# Changing a minibinder against a universal stress protein

The target is a universal stress protein from Gammaproteobacteria.

Target sequence: MYDSILVAVDGSEEGKKALKLACTLARQENAQLHILHVPEPLYYPTTMVWGIGPVMPMYDDRSELEAAAKKIIEGAAAHARELGIEKVQAEVIQGDPARTIMTQAETLNVDTIVMGSRGLGNLSGFIMGSVSHKVSNSAKCGVIVVR

Starting binder sequence: MNKEKLKRHKEVLIRLLKHYLKKKEPIFVFPRKTPKNGGLHFEIEFTEDKEKLEKSIKKVENIKV

Computed backbone of the complex, before any changes:
């Protein structure tokens, strides 16, 4: 039986396509849909000048990061329900995206992972598709990558 | 992923592709086998090309598990 699906979303257009496909699949199979967002940690911009004296530390604004993550996950859950999915659980989990996605898939014993081939351009623009590549190569369940 | 799960994943994907063919919202599928764990993953591209979707269904049907 095909019982559960994990979809990773990140607010990108490919993530939205992944969510739509995951919903179609969940409806088709009458499966539990788990929606996961893994926010990437903010890094302090480096303002070091030759390593002398104090630099102005730039702190990540955790309240803005949490608000953005909340909008992404709540929007994804609302969209899944608009598409008629009744069995929806949605979570934000902080961590390394590829590891977190695979760990959650194992914990929930999902039948497949659905995700975009690329994430948000700014955060994943330097290593295009690295999260989807790692998940595809290492996940122990089915994987569907949407582009 | 054991052979039974691979077979089921393949069957579910074929059912999904036929759904898209019936609704005339064509998608294209690149099936891939991972060499590390014997898993099966699919890359999906949305396209308006019905011939690509029909080819994708045949490609998936021909995957040996």
């Amino acid at each position: 039986m095909y019982d559960s699906i994990l979809v990773a979303v990140d607010g990108s257009e490919e993530g939205k396509k992944a969510l739509k496909l995951a919903c179609t699949l969940a409806r088709q199979e009458n499966a539990q849909l788990h929606i996961l967002h893994v926010p990437e940690p903010l890094y302090y911009p480096t303002t070091m000048v030759w390593g002398i004296g104090p630099v102005m530390p730039m702190y990540d604004d955790r309240s803005e990061l949490e608000a953005a993550a909340k909008k992404i996950i709540e929007g994804a859950a609302a969209h899944a329900r608009e598409l008629g999915i009744e069995k929806v659980q949605a979570e934000v989990i902080q961590g390394d995206p590829a590891r977190t996605i695979m760990t959650q898939a194992e914990t929930l014993n999902v039948d497949t992972i659905v995700m975009g081939s690329r994430g948000l351009g700014n955060l994943s623009g330097f290593i295009m598709g690295s999260v989807s590549h790692k998940v595809s190569n290492s996940a122990k369940c089915g994987v569907i990558v949407v582009r | 992923m054991n052979k039974e799960k691979l077979k089921r994943h393949k069957e579910v994907l074929i059912r999904l592709l036929k759904h898209y063919l019936k609704k005339k919202e064509p998608i294209f599928v690149f099936p891939r086998k991972t060499p590390k764990n014997g898993g099966l993953h699919f890359e999906i591209e949305f396209t308006e090309d019905k011939e690509k979707l029909e080819k994708s269904i045949k490609k998936v049907e021909n995957i040996k598990v």

Every structure and outcome described here is a computed prediction, and none comes from an experiment.

1. The first mutant changes the binder from L to M at position 13, K to G at position 24 and K to E at position 36. Predicted affinity increases, and it becomes the template, the best design so far and the basis for further changes. In the binder's first helix, M13 reaches target I144, where L13 had no steady partner. Loop positions 24 and 36 make no lasting contact before or after, and binder Y20 loses its hydrogen bond to target T24. The flexible methionine may help by reaching a hydrophobic surface, though its effect is not isolated.

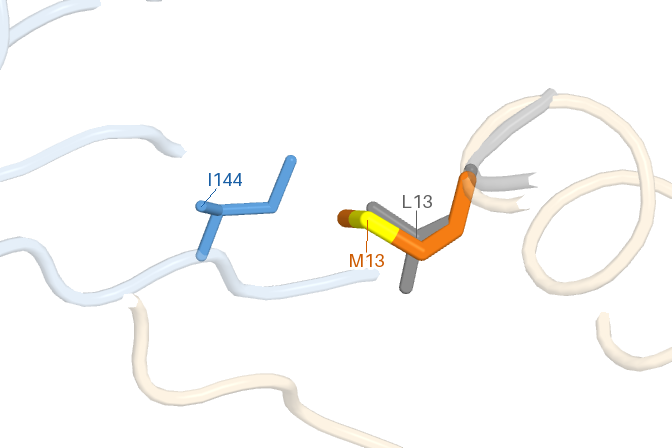
L to M at position 13 beside target I144, with the old side chain gray, the new one orange and the target residue blue. Dashes in these pictures mark polar contacts in a single prediction; the description keeps to bonds found in a majority of the models.

2. Changing V to E at position 12 and E to G at position 43 is predicted to destabilize the complex greatly. In the template, helix residue V12 rests against target Y2 and E29, while strand residue E43 only grazes the target. The mutant cannot be placed reliably, so any explanation is tentative: a new acid might repel target E29, and glycine might loosen the strand. The template stays.

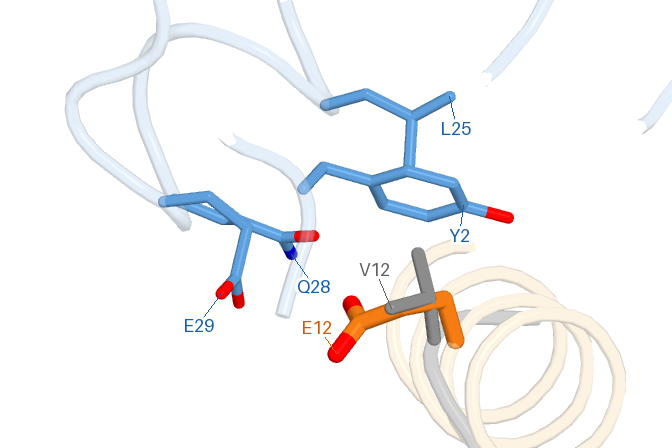
V to E at position 12, with target Y2, L25, Q28 and E29.

3. With E to N at position 4 and F to V at position 46, the predicted effect is negative, and neither change is kept. Position 4 has no steady contact in either form. On the binder's second strand, F46 lies against target K17 and V146, whereas valine merely brushes target R147. The shorter side chain probably cannot cover the surface that the ring did.

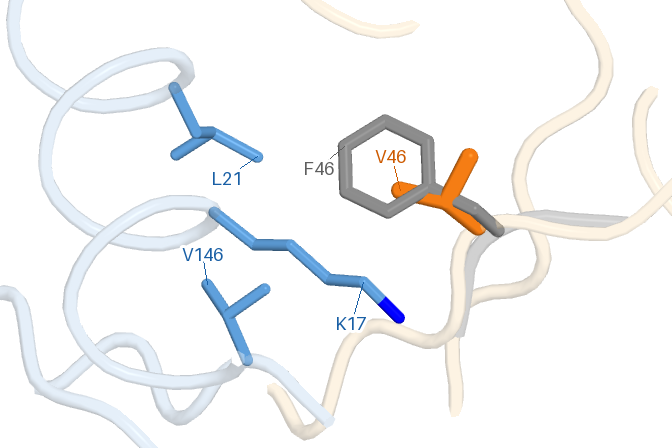
F to V at position 46, with target K17, L21 and V146.

4. A mutant with L to N at position 40 and I to F at position 44 is expected to be a weaker binder. Both sit on the second strand. L40 hardly met the target, while N40 hydrogen bonds to the backbone of target A139, C141 and V143. F44 retains the isoleucine's contacts with target L21 and I144. These contacts do not explain the decline, although the ring may fit awkwardly. The template is unchanged.

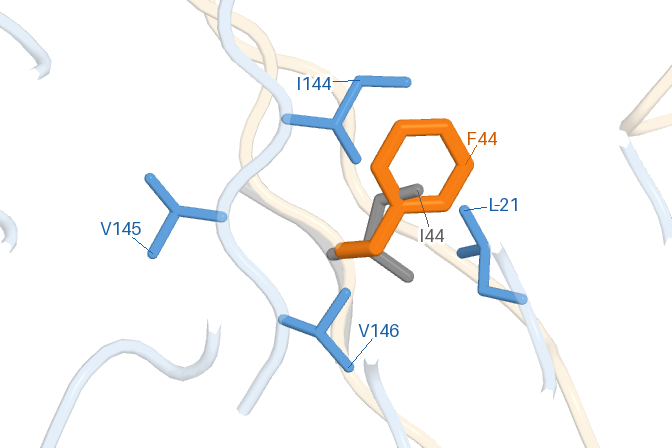
I to F at position 44, with target L21, I144, V145 and V146.

5. Changing R to V at position 15 and I to A at position 44 leaves predicted affinity about the same. Helix position 15 trades a salt bridge with target E29 for contact with target Q28. A44 no longer reaches target L21 and I144 but keeps its backbone hydrogen bonds to target V145 and R147. Backbone pairing may matter more here than bulk, or the changes may offset each other. Neither is carried forward.

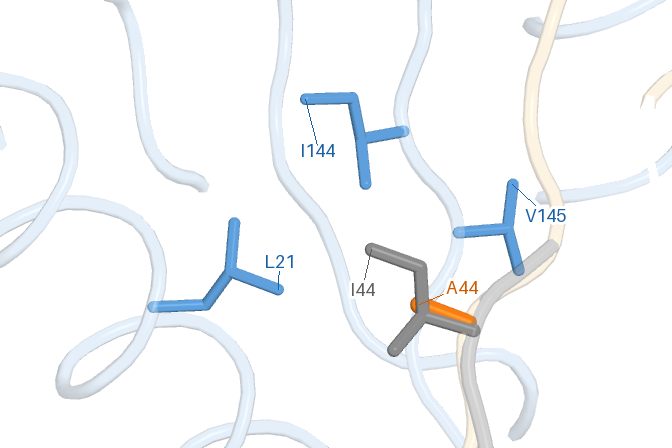
I to A at position 44, with target L21, I144 and V145.

6. A single change, H to W at position 41, is predicted to stabilize the complex. On the second strand, H41 touched target S136 and V143, and tryptophan extends that coverage to M128 and V145. Its broad ring system likely suits this largely nonpolar patch. Elsewhere, binder Y20 regains its hydrogen bond to target T24, and binder T34 forms one with the backbone of target S136. This mutant becomes the template.

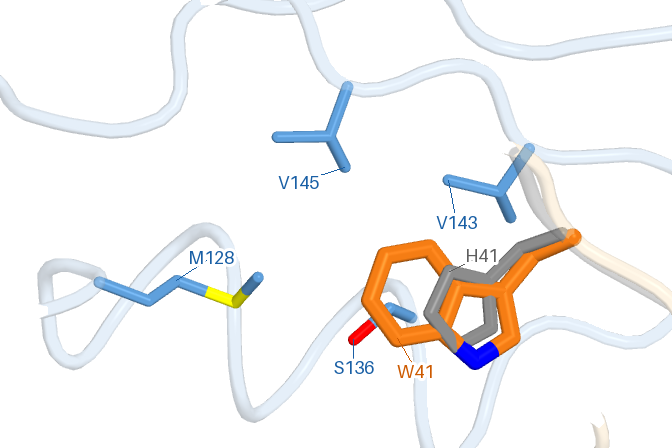
H to W at position 41, with target M128, S136, V143 and V145.

7. With I to W at position 44 alone, predicted affinity decreases sharply, so isoleucine stays. Tryptophan preserves the backbone pairing and the contacts with target L21 and I144, and even adds V146. However, binder F30 loses contact with target R147, and binder T34 loses its bond to target S136. The bulky ring may shift the rest of the binder, a reminder that touching more residues need not mean fitting better.

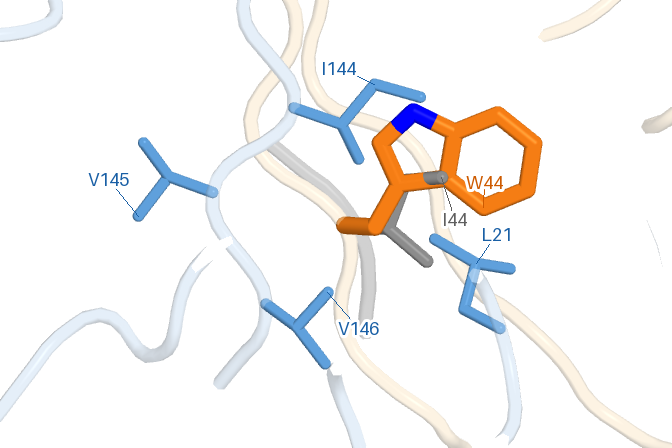
I to W at position 44, with target L21, I144, V145 and V146.

8. The next mutant combines T to S at position 34 with P to E at position 35, and the predicted effect is positive. At the end of the first strand, position 34 moves its hydrogen bond from the backbone of target S136 to that of N137. In the following loop, where P35 had no steady contact, the E35 backbone bonds to target N137, and binder E36 now engages target N137 and S138. Removing proline may let the loop settle, but the serine could also contribute. Both changes enter the template.

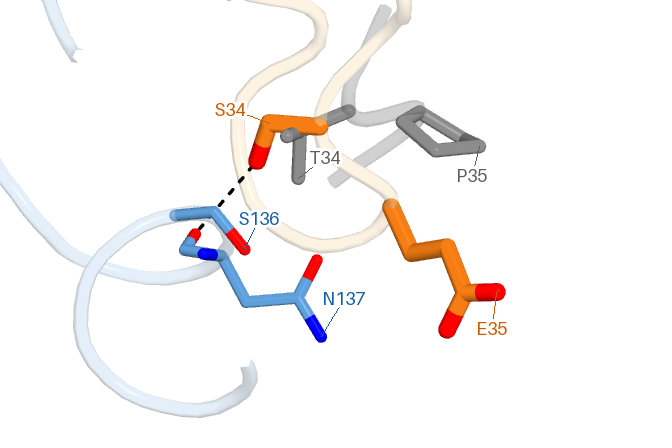
T to S at position 34 and P to E at position 35, with target S136 and N137.

9. Together, L to A at position 16, N to D at position 37 and E to Q at position 45 are predicted to destabilize the complex severely. On the helix, A16 loses the leucine's side-chain contacts with target L21, L25 and Q28. In the loop, D37 lacks the amide donor of asparagine, and the bond to the backbone of target A139 disappears. Neutral Q45 gives up the salt bridge with target R147. Any of these losses could matter, and the mutant is dropped.

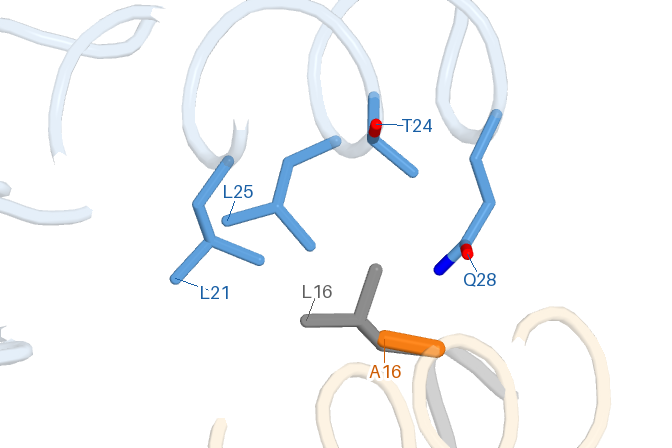
L to A at position 16, with target L21, T24, L25 and Q28.

10. Changing S to A at position 34 has essentially no predicted effect. Alanine still touches target N137 but has no hydroxyl to bond with its backbone. The backbone of binder E36 gains a bond to that same residue. The serine's bond appears dispensable, although the template keeps S34.

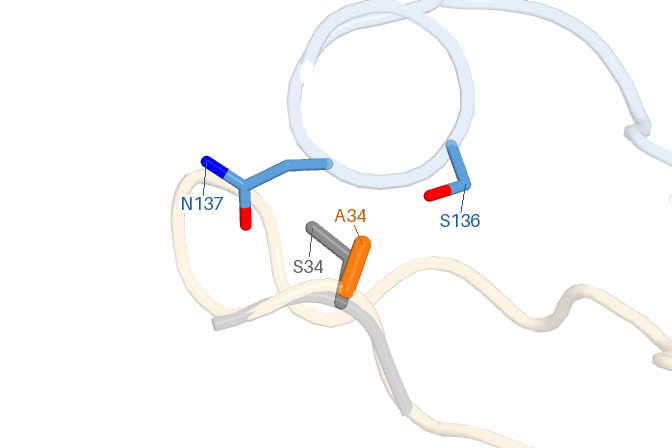
S to A at position 34, with target S136 and N137.

11. A mutant carrying H to T at position 9, E to Y at position 35 and W to L at position 41 is expected to be a much weaker binder. On the helix, T9 loses the histidine's hydrogen bond to target Y2 and its contact with target G142. Y35 only skims target N137, without the former backbone bond, and L41 falls short of target M128. With separate parts of the interface affected, no one change can be blamed. The template stands.

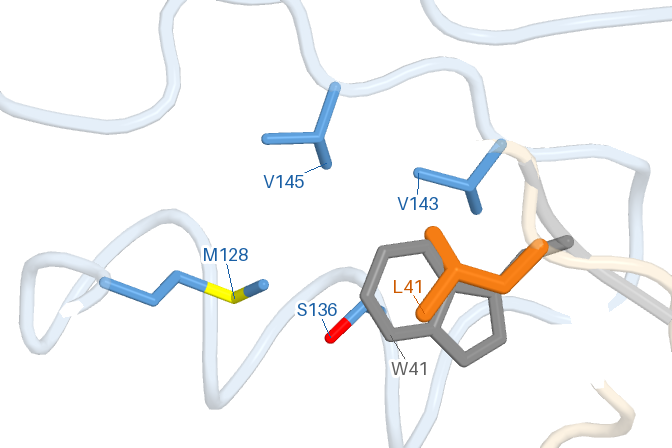
W to L at position 41, with target M128, S136, V143 and V145.

12. After H to R at position 19 and I to V at position 44, predicted affinity decreases, and the pair is set aside. Helix residue H19 sat against target T24, which arginine scarcely touches, and neighboring binder Y20 loses its hold on T24 too. V44 keeps the backbone pairing and its contact with target L21, while exchanging target I144 for V146. The disturbance around T24 is a plausible cause, but it is not isolated.

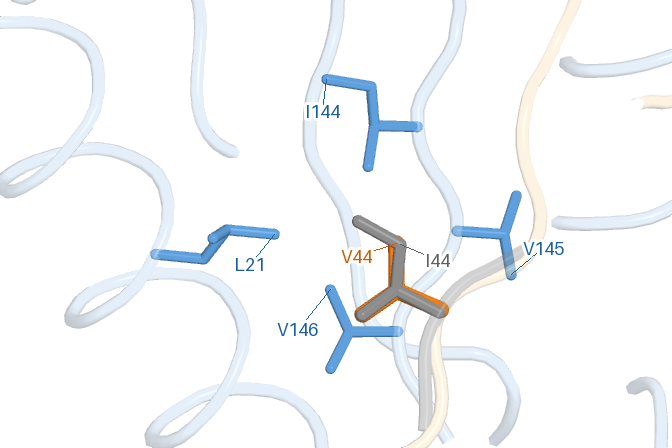
I to V at position 44, with target L21, I144, V145 and V146.

13. For M to A at position 13, F to H at position 42 and E to Q at position 45, the predicted effect is strongly negative. A13 cannot reach target I144, and Q45 again forfeits the salt bridge to target R147. H42 maintains the backbone bonds to target V143 and V145, but puts a more polar ring on the strand. Lost hydrophobic contact and lost charge pairing may both contribute. None of the changes is kept.

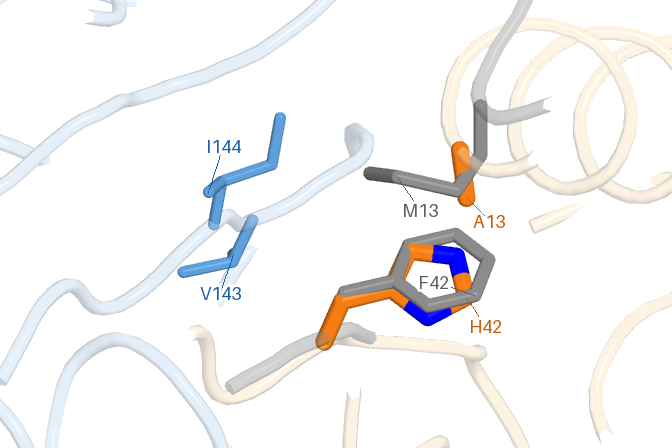
F to H at position 42 and M to A at position 13, with target V143 and I144.

14. Pairing H to N at position 9 with I to V at position 44 is predicted to stabilize the complex. N9 lets go of target G142 but, unlike threonine, preserves the hydrogen bond to target Y2. V44 holds the same partners as isoleucine, and binder R8 gains contact with target D111. These modest differences do not clearly explain the gain. Since V44 also appears in mutant 12, the accompanying change evidently matters. This mutant becomes the template.

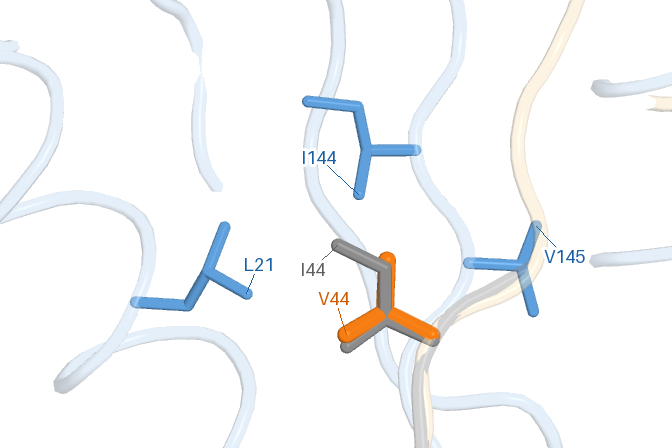
I to V at position 44, with target L21, I144 and V145.

15. With R to K at position 8 and E to D at position 43, the mutant is expected to bind about as well as the template, which stays. Both changes conserve charge. K8 still touches target Y2 and forms a salt bridge with target D111, and D43 still pairs with target R147, although binder E45 loses its own bridge to that residue. Charge seems more important than exact shape at positions 8 and 43.

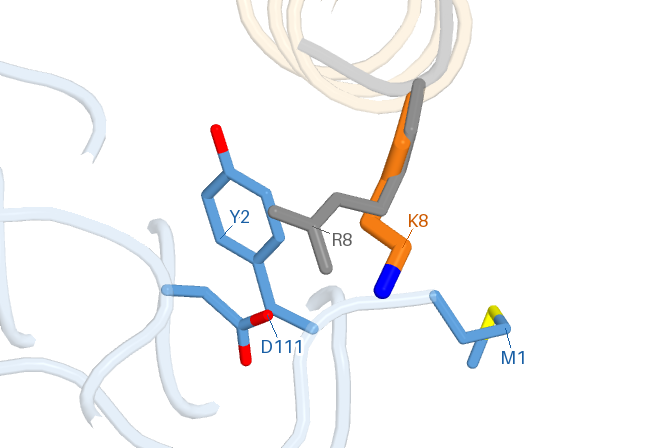
R to K at position 8, with target M1, Y2 and D111.

16. Changing E to L at position 35 and W to L at position 41 decreases predicted affinity by a large margin. E35 only brushes target N137 in this template, and L35 has no steady contact. L41 retains target S136 and V143 but loses M128 and V145. Read alongside mutants 6 and 11, this points to the missing tryptophan as the likelier cause, though both L41 mutants also replace E35. The changes are discarded.

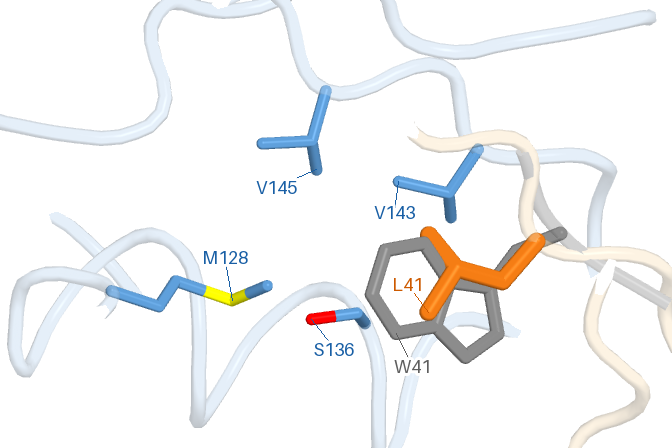
W to L at position 41, with target M128, S136, V143 and V145.

17. S to A at position 34, now made on the template carrying N9 and V44, is predicted neither to stabilize nor to destabilize the complex appreciably. As before, alanine remains against target N137 while the hydrogen bond to its backbone disappears, suggesting again that the hydroxyl adds little. The template is retained.

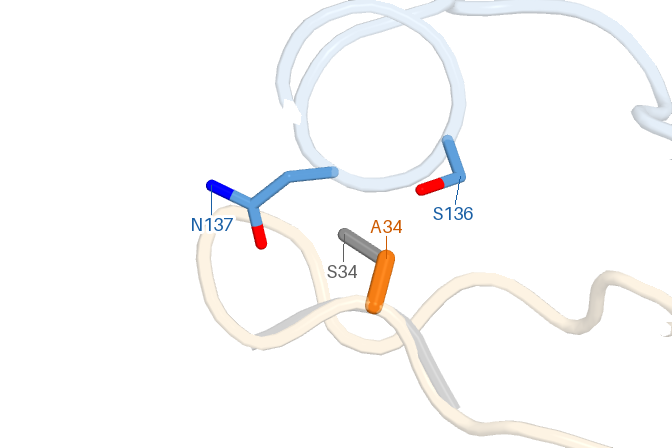
S to A at position 34, with target S136 and N137.

The best design overall is mutant 14, which has a confidently modelled interface and is expected to be a much stronger binder than the start. It carries M13, G24 and E36 from mutant 1, W41 from mutant 6, S34 and E35 from mutant 8, and its own N9 and V44.

Final binder sequence: MNKEKLKRNKEVMIRLLKHYLKKGEPIFVFPRKSEENGGLWFEVEFTEDKEKLEKSIKKVENIKV

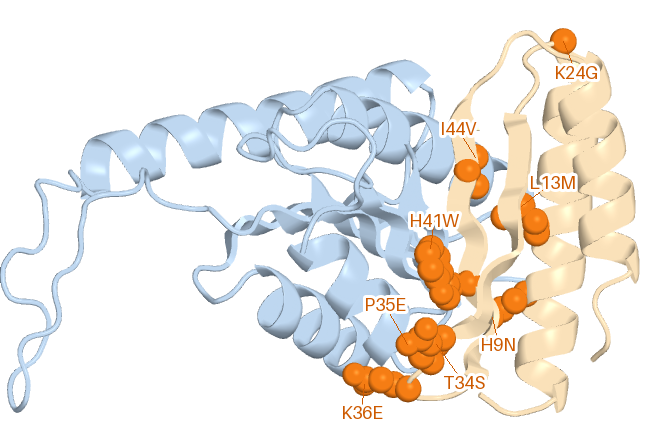
The final complex, with the target pale blue, the binder pale orange and the side chains that differ from the start as orange spheres.

Against this target, the predictions favor a binder strand whose backbone, at positions 42 and 44, pairs with target V143, V145 and R147. Side-chain size should match each site along it. Position 41 favors tryptophan, spanning target M128, S136, V143 and V145, the only gain traced to a single change. Position 44 suits a modest aliphatic residue such as valine or isoleucine. An aromatic ring at 46 and acids at 43 and 45, facing target R147, also appear useful, though that evidence comes from combined changes.

On the binder's helix, the predictions favor nonpolar residues at 12, 13 and 16, against target Y2, I144 and the L21 and L25 patch respectively. Around them, the better designs keep a positive charge at 8 for target D111, a hydrogen-bonding side chain at 9 that reaches target Y2, and H19 and Y20 beside target T24. Binder positions 34 to 37 do best in the models when they lie along target N137 to A139, with either serine or alanine at 34.

The clearest thing to avoid is tryptophan at binder position 44, and phenylalanine there is also suspect. With less certainty, the predictions argue against shrinking the side chains at 13, 16, 41 or 46, neutralizing E45, or combining an acid at 12 with glycine at 43.